Client: The target is a MORN repeat-containing protein from Acetobacteraceae.

Target sequence: MNGRQWIAALAALLLMAAGEPPEAERMVPGGRAGWVTDPKNGCWLWAGGIEPGASDVIADWNGACPEGPAEGPGRAIVTWQSRGETRRMDYQGDIVHGKNEGRGKLTITEGSRVVSEEEGVFRDDRLVEGRLALPRLGLEFEGRLRGGHPQGPGRLSVQGRVFQGDWVNGCLQQGNNWVAFTRPVESCAGQDT

Starting nanobody, numbered sequentially along the chain: QVQLVESGGGLVQPGGSLRLSCAASGFTVSDYNMAWFRQAPGKEREGVSWLYGFDGYTTYVDSVKDRFTISRHNANNTVYLQMNMLKPEDTAIYYCAAVLIVVNPRATGSYDYWGQGTQVTVSS

Predicted complex (target, then binder):
């Protein structure tokens, strides 16, 4: 390999690194979370939870992205096609390194139907305090979450039934019973098995 | 109008196999926590196997572990119970059950929806 080819390859890698995310960190439908690039401006959004078989994944970010990842306040939209329907993640709020961070609102839709809503404080792309709703299931949680599980004071409402109290890692003790949300109940009631 | 319909029961020799089906309508099985219960003659209805909707986690009572496998097929909205190495003690009516939030997985009162049941008879 002559020196001119090596220099040109290195320069091309540096230019592509400035404009494109590393391939090992790119999102894979049905697999790892990762970068999805906005084709209008080259900004990167971190996206996960896109199902296997999804196609036409498109990111749209209207804020800043000085080093590639989206940064600061704005609106982040990721759309894709799945099972003949358009799916859409729509986040309004602050973003740090392409991930939802700080106060914001996340809405996921399928066609015209709202699948889920999250509003409150986000950290590392996850809601850590606020409101989570699944309208089709008549399910709403309000409170604190850690690692995706209710942790601390919280209220779960399911089709008119209410489970309120101090949650521990997705579990709420009510008398001699456990209520499990986000995890199997056996992980809550080990002493009762 | 939620409906669960079990099928696949029957008469089988000890050591044989059966696959039970629970076809669901009125809701999506992947949104719900699903369970199989059984009731032997003269006994109370007891839990057998569970499949949690949020991540597909499965669990079983000890007496059927490694012999029974619960699964779901989302395209046809159906939950299955594959029963292998069947014993006379497995003779029972088997019921499919569903609920969005599990309070006590072994208590029948924890479930909002039930099928009518399917008979499994293991003759010695």
């Amino acid at each position: 390999m002559n020196g001119r080819q090596w220099i040109a390859a290195l320069a091309a890698l540096l230019l592509m690194a400035a404009g494109e995310p590393p391939e090992a960190e790119r999102m894979v439908p049905g697999g790892r979370a990762g970068w999805v690039t906005d084709p209008k401006n080259g900004c990167w959004l971190w996206a996960g939870g896109i199902e296997p078989g999804a196609s036409d994944v498109i990111a749209d970010w209207n804020g800043a992205c000085p080093e590639g990842p989206a940064e600061g306040p704005g609106r982040a939209i990721v759309t894709w096609q799945s099972r003949g329907e358009t799916r859409r993640m729509d986040y309004q709020g602050d973003i740090v390194h392409g991930k939802n961070e700080g106060r914001g609102k996340l809405t996921i839709t399928e066609g015209s139907r709202v699948v889920s809503e999250e509003e409150g404080v986000f950290r590392d792309d996850r809601l850590v305090e606020g409101r989570l709703a699944l309208p089709r299931l008549g399910l709403e949680f309000e409170g604190r979450l850690r690692g995706g599980h209710p942790q601390g004071p919280g209220r779960l409402s399911v089709q008119g039934r209410v489970f309120q109290g101090d949650w521990v890692n997705g579990c709420l003790q009510q008398g001699n019973n456990w209520v499990a949300f986000t995890r199997p109940v056996e992980s809550c009631a080990g002493q009762d098995t | 109008q939620v409906q669960l319909v079990e099928s696949g029961g029957g008469l089988v020799q000890p050591g044989g196999s059966l696959r039970l089906s629970c076809a669901a309508s009125g809701f999506t099985v992947s949104d719900y926590n699903m369970a199989w219960f059984r009731q032997a003659p003269g006994k109370e209805r007891e839990g057998v196997s569970w499949l949690y909707g949020f991540d597909g986690y499965t669990t079983y009572v000890d007496s059927v572990k490694d012999r029974f496998t619960i699964s779901r097929h989302n395209a046809n909205n159906t939950v299955y119970l594959q029963m292998n190495m069947l014993k006379p003690e497995d003779t029972a009516i088997y019921y499919c059950a569903a609920v969005l939030i599990v309070v006590n997985p072994r208590a029948t009162g924890s479930y909002d929806y039930w099928g009518q049941g399917t008979q499994v008879t293991v003759s010695s």

Consultant: All structures and binding outcomes here are computed, not measured.

Client: Characterise the binding outcome of Phe54→Trp in the nanobody.

Consultant: Predicted binding is about unchanged. In CDR2, Phe54 packs on the target's Thr182, and Trp also reaches Phe181. The larger ring fits without a clear benefit, so the starting design stays.

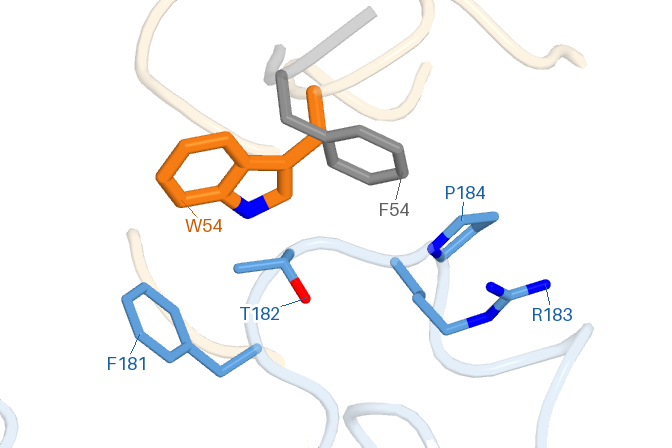
Phe54→Trp beside target Phe181 to Pro184, with the old side chain gray, the new one orange and target residues blue. Only one of the repeated predictions is pictured each time, with dashes for its possible hydrogen bonds; a bond that most other predictions lack is treated as absent in the text.

Client: Is binding gained or reduced with Asn104→His?

Consultant: Reduced, in the prediction. Asn104 in CDR3 only grazes the target's Asn177, yet with His the complex cannot be placed reliably. So faint a contact explains little, though the ring may be hard to accommodate.

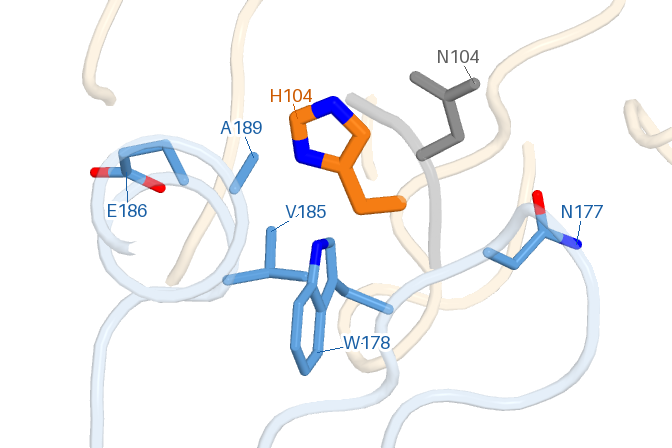
Asn104→His with target Asn177, Trp178, Val185 and Glu186.

Client: Does Gly53→Pro/Leu100→Ile/Val103→Thr make the association less stable?

Consultant: No, it is predicted to become more stable. Position 53 in CDR2 makes no steady contact either way. In CDR3, Ile100 keeps leucine's packing on target Leu137, Val158 and Gln159, while Thr103 trades packing on Asn177 for light touches on Asn177, Trp178, Val179 and Val185. Proline and the branched isoleucine may stiffen the loops, but no single change can be credited. This becomes the best design so far.

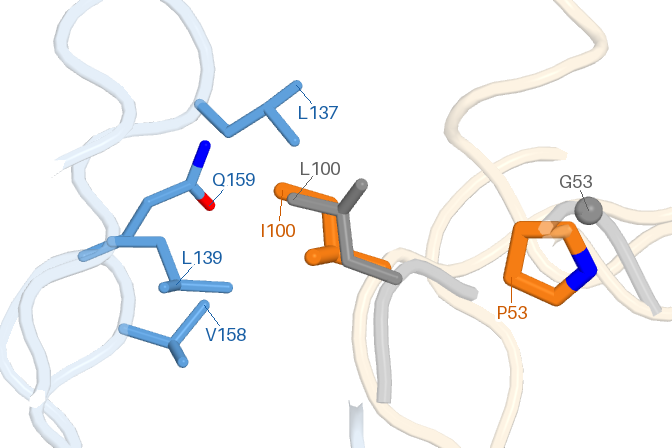
Leu100→Ile and Gly53→Pro with target Leu137, Leu139, Val158 and Gln159.

Client: Is binding preserved in the Pro105→Gln mutant?

Consultant: No, predicted binding is reduced. Pro105 in CDR3 packs on target Val185 and Glu186. Gln keeps Val185 and hydrogen-bonds to Glu186, and the binder's Ile101 gains target Leu156. Those additions apparently cannot replace proline's packing or its restraint on the loop.

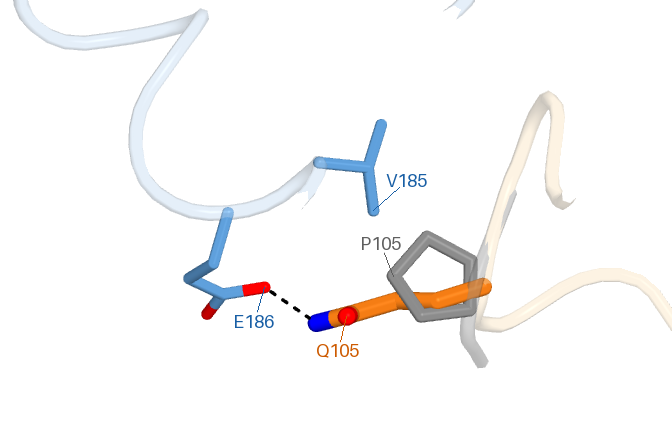
Pro105→Gln with target Val185 and Glu186.

Client: Does binding get worse or better with Asp31→Tyr/Phe54→Tyr/Ile101→Leu?

Consultant: Much worse, most likely, as no dependable pose is predicted. In the best design so far, Asp31 in CDR1 forms a salt bridge with target Arg136 and packs on Leu137. Phe54 lies along the target's Phe181 to Pro184, and Ile101 meets its hydrophobic Val158, Phe163 and Phe181. The lost charge, added hydroxyl or altered branching could each be responsible.

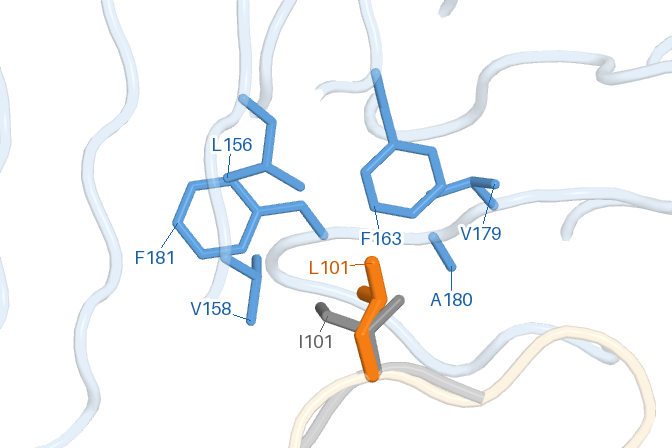
Ile101→Leu with target Leu156, Val158, Phe163 and Phe181.

Client: Suppose Tyr32→Leu/Phe54→Val/Ile101→Leu were introduced. What would happen?

Consultant: Binding would be expected to weaken greatly, with no credible bound arrangement. Tyr32 in CDR1 rests on target Leu137, and both it and Phe54 give up an aromatic ring. Ile101→Leu recurs, which makes it suspect without isolating it. Keeping these positions hydrophobic is apparently not enough.

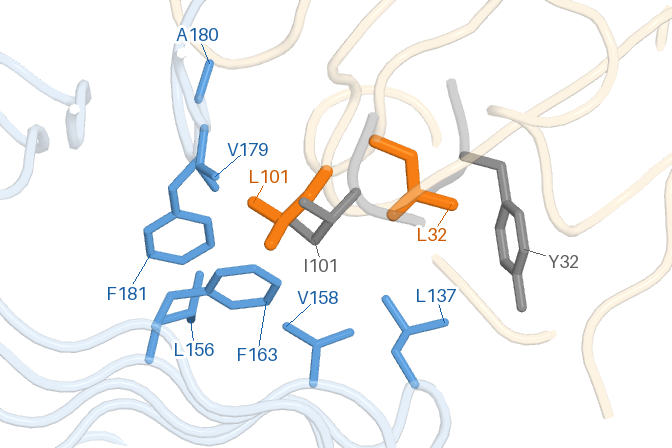
Ile101→Leu and Tyr32→Leu with target Leu137, Val158, Phe163 and Phe181.

Client: Characterise the outcome of Asp55→Gly.

Consultant: Improved binding is predicted. Neither residue at this CDR2 position touches the target steadily, so contacts do not explain it. Glycine may ease the turn beside the binder's Phe54, or removing the charge may help. The change is carried forward.

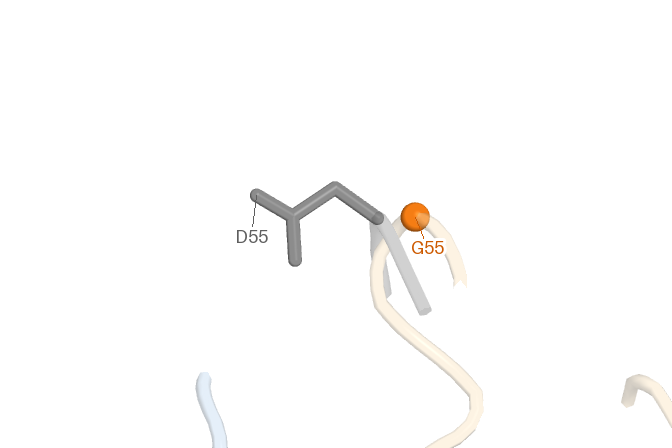
Asp55→Gly, with no target residue near enough to draw.

Client: Is binding gained or reduced with Tyr52→Arg?

Consultant: The prediction is reduced binding. Tyr52 in CDR2 packs on target Pro184 and Glu186. Arg forms a salt bridge with Glu186 but loses Pro184. Elsewhere in the binder, Tyr57 gains packing on Glu186, while Thr59 loses its hydrogen bond to it and Pro105 its packing. The new charge pair seems to disrupt more than it adds.

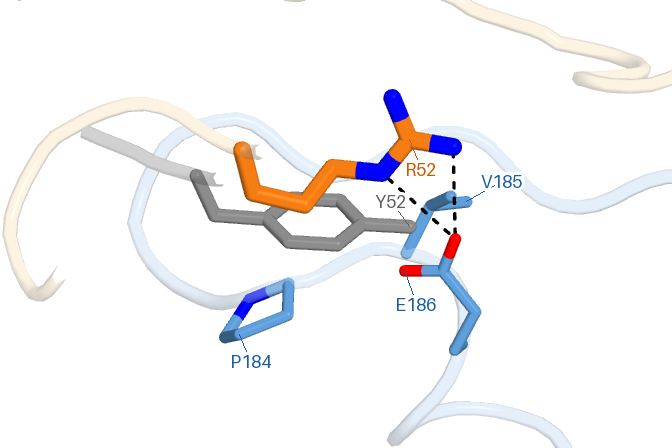
Tyr52→Arg with target Pro184, Val185 and Glu186.

Client: Does Tyr57→Lys make the association less stable?

Consultant: Yes, the modelled association is less stable. This CDR2 position also exchanges packing on target Pro184 for a salt bridge with Glu186. Aromatic rings sit well against proline, and an exposed charge pair, competing with water, may be a poor substitute.

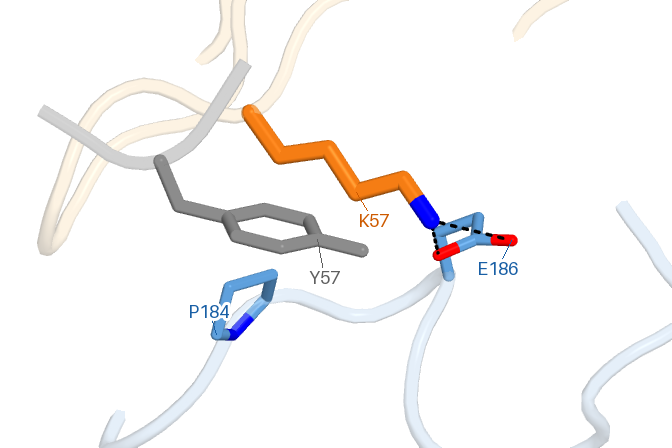
Tyr57→Lys with target Pro184 and Glu186.

Client: Is binding preserved with Tyr111→Trp?

Consultant: Preserved and improved, by prediction. Neither ring at this CDR3 position contacts the target steadily, but the binder's Tyr32 regains its packing on target Leu137. Trp may therefore act indirectly by supporting the loops. This is now the best design so far.

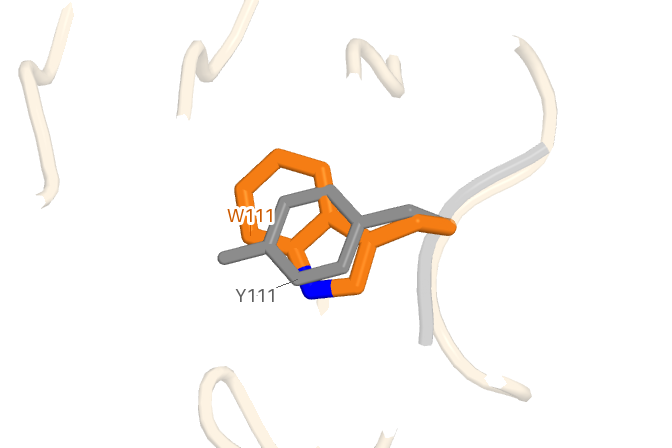
Tyr111→Trp, with no target residue within drawing range.

Client: Does binding get worse or better with Tyr52→His?

Consultant: Far worse, the predictions say. Tyr52 here packs on target Pro184 and Glu186 and hydrogen-bonds to the latter. His retains Pro184 and a hydrogen bond but no longer packs on Glu186. That modest difference hardly explains the size of the drop, though it suggests tyrosine's full size and reach matter.

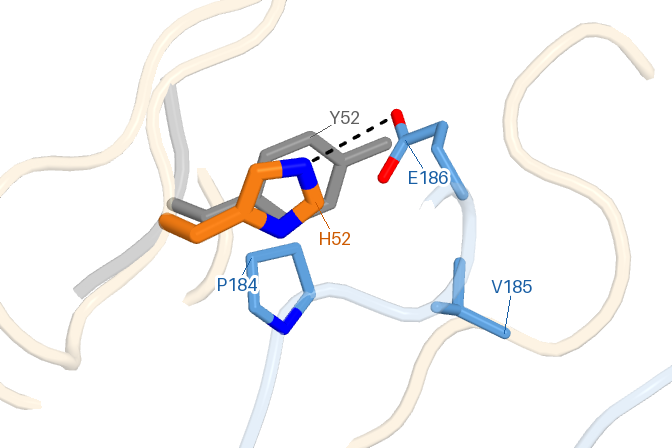
Tyr52→His with target Pro184, Val185 and Glu186.

Client: Suppose Ile101→Trp were introduced. What would happen?

Consultant: Predicted binding would fall sharply, and the binder finds no convincing position. Ile101 fits against target Val158, Phe163 and Phe181. Trp is hydrophobic too, but probably too bulky for that space.

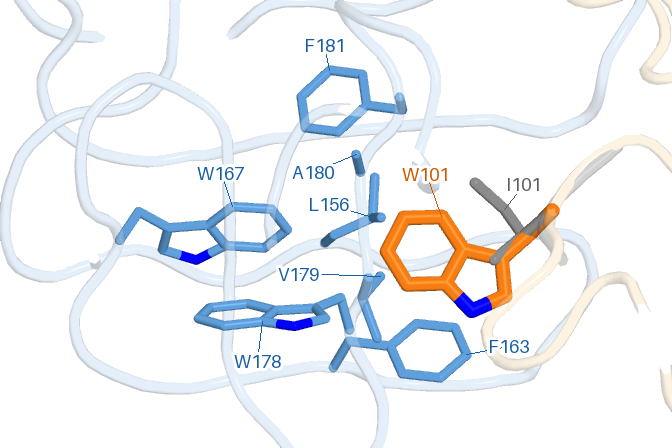
Ile101→Trp laid onto the earlier pose, with target Leu156, Phe163, Trp178 and Phe181.

Client: Characterise the outcome of Tyr52→Phe/Thr103→Asn/Asp112→Ala.

Consultant: Severely impaired binding is predicted. Phe52 keeps its packing but cannot hydrogen-bond to target Glu186. Asn103, like Thr, only brushes the target around Asn177. Ala112 in CDR3 gives up aspartate's salt bridge with target Arg161. The binder's Phe54, Ile101 and Pro105 also lose packing on Pro184, Phe163 and Glu186, respectively. The missing polar links are plausible causes, but their effects cannot be separated.

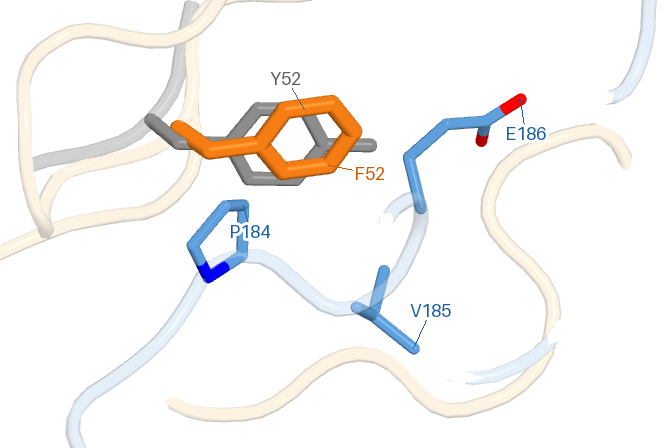
Tyr52→Phe with target Pro184, Val185 and Glu186.

Client: Is binding gained or reduced with Ile100→Arg?

Consultant: Greatly reduced in the prediction, which leaves the pose uncertain. Ile100 packs on target Leu137, Val158 and Gln159. That largely nonpolar patch accepts Leu or Ile and probably has little to offer a long, charged side chain.

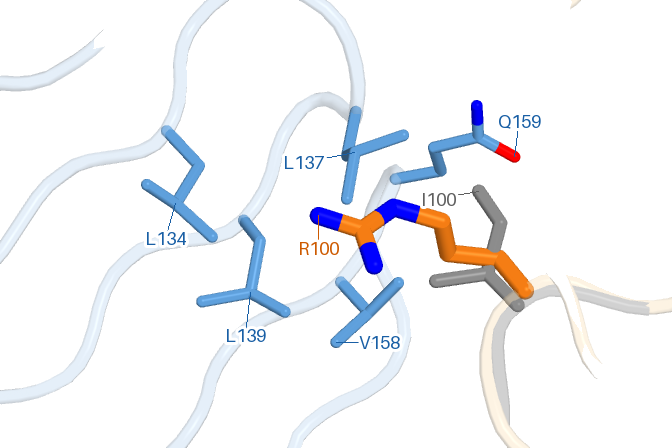
Ile100→Arg laid onto the earlier pose, with target Leu137, Leu139, Val158 and Gln159.

Client: Does Tyr32→Arg/Phe54→Asn/Pro105→Ile make the association less stable?

Consultant: Yes, it is computed to be far less stable, with no trustworthy complex. Tyr32 covers target Leu137, Phe54 covers Phe181 to Pro184, and Pro105 meets Val185 and Glu186. Making the aromatic positions polar while freeing the CDR3 backbone could disturb all these patches, so the blame cannot be assigned.

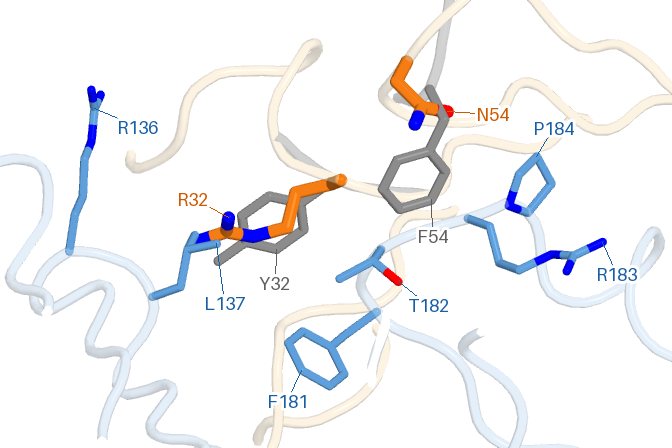
Phe54→Asn and Tyr32→Arg laid onto the earlier pose, with target Arg136, Leu137 and Phe181 to Pro184.

Client: Is binding preserved with Asp31→Trp?

Consultant: No, predicted binding drops steeply and no clear pose emerges. Asp31 now packs on target Leu137 without its earlier salt bridge, so breaking that bond is not the explanation. A large ring may crowd this spot, which would also fit the earlier mutant containing Tyr31.

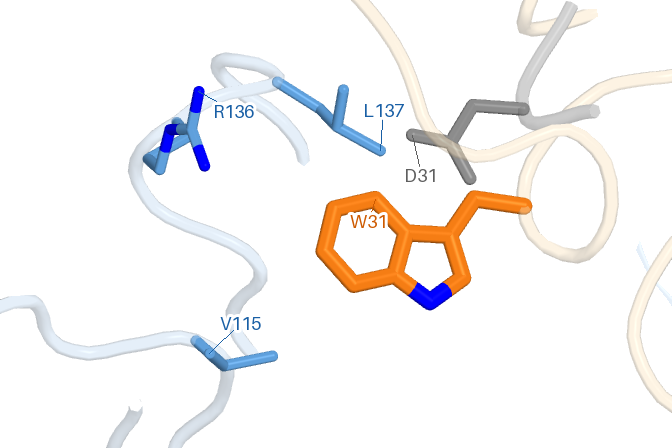
Asp31→Trp with target Val115, Arg136 and Leu137.

Client: Does binding get worse or better with Ile101→Lys?

Consultant: Much worse is the expectation, since the binder does not settle on the target. Lys would bring a charge among the target's Val158, Phe163 and Phe181, where shedding its water is costly. Taken with Trp, this suggests the site selects for both size and nonpolar character.

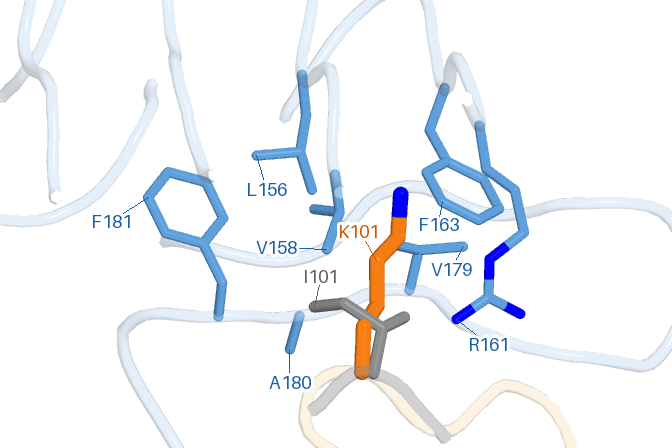
Ile101→Lys laid onto the earlier pose, with target Val158, Arg161, Phe163 and Phe181.

Client: Suppose Tyr57→Asp were introduced. What would happen?

Consultant: Modelled binding would weaken greatly. Tyrosine's packing on target Pro184 dwindles to a glancing touch. Both Lys and Asp lose that packing, and Asp may fare worse because its charge repels the target's nearby Glu186.

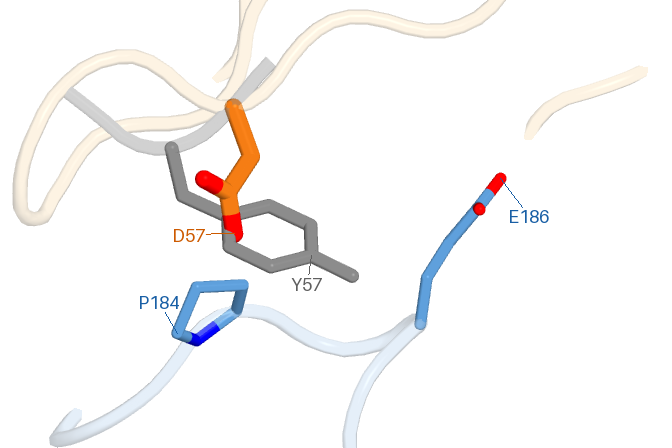
Tyr57→Asp with target Pro184 and Glu186.

Client: Which design is best overall?

Consultant: The one carrying Gly53→Pro/Asp55→Gly/Leu100→Ile/Val103→Thr/Tyr111→Trp. It is predicted to bind far better than the start, with a confidently modelled interface.

Its sequence: QVQLVESGGGLVQPGGSLRLSCAASGFTVSDYNMAWFRQAPGKEREGVSWLYPFGGYTTYVDSVKDRFTISRHNANNTVYLQMNMLKPEDTAIYYCAAVIIVTNPRATGSWDYWGQGTQVTVSS

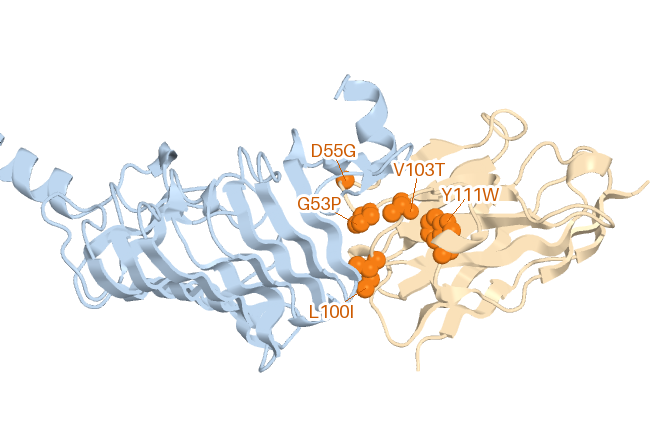
The final complex, with the target pale blue, the binder pale orange and side chains that differ from the start as orange spheres.

Client: What does this target want from a binder?

Consultant: The predictions favor compact hydrophobic side chains in CDR3, with Ile100 on target Leu137 and Val158, and Ile101 against Val158, Phe163 and Phe181. Along the target's Phe181 to Glu186 loop and helix start, they favor tyrosines at binder positions 52 and 57, a large aromatic at 54 and proline at 105. The binder's Asp31 and Tyr32 cover target Leu137.

Polar links accompany that packing: binder Thr28 to target Arg136, Tyr52 and Thr59 to Glu186, and Asp112 to Arg161, though their separate contributions are unresolved. Gly55 and Trp111 are favored without steady target contact, so supporting positions deserve attention too.

The predictions argue against charge at binder positions 100 and 101, Trp at 31 or 101, His at 52 or 104, and trading the tyrosines' packing on target Pro184 for a salt bridge with Glu186.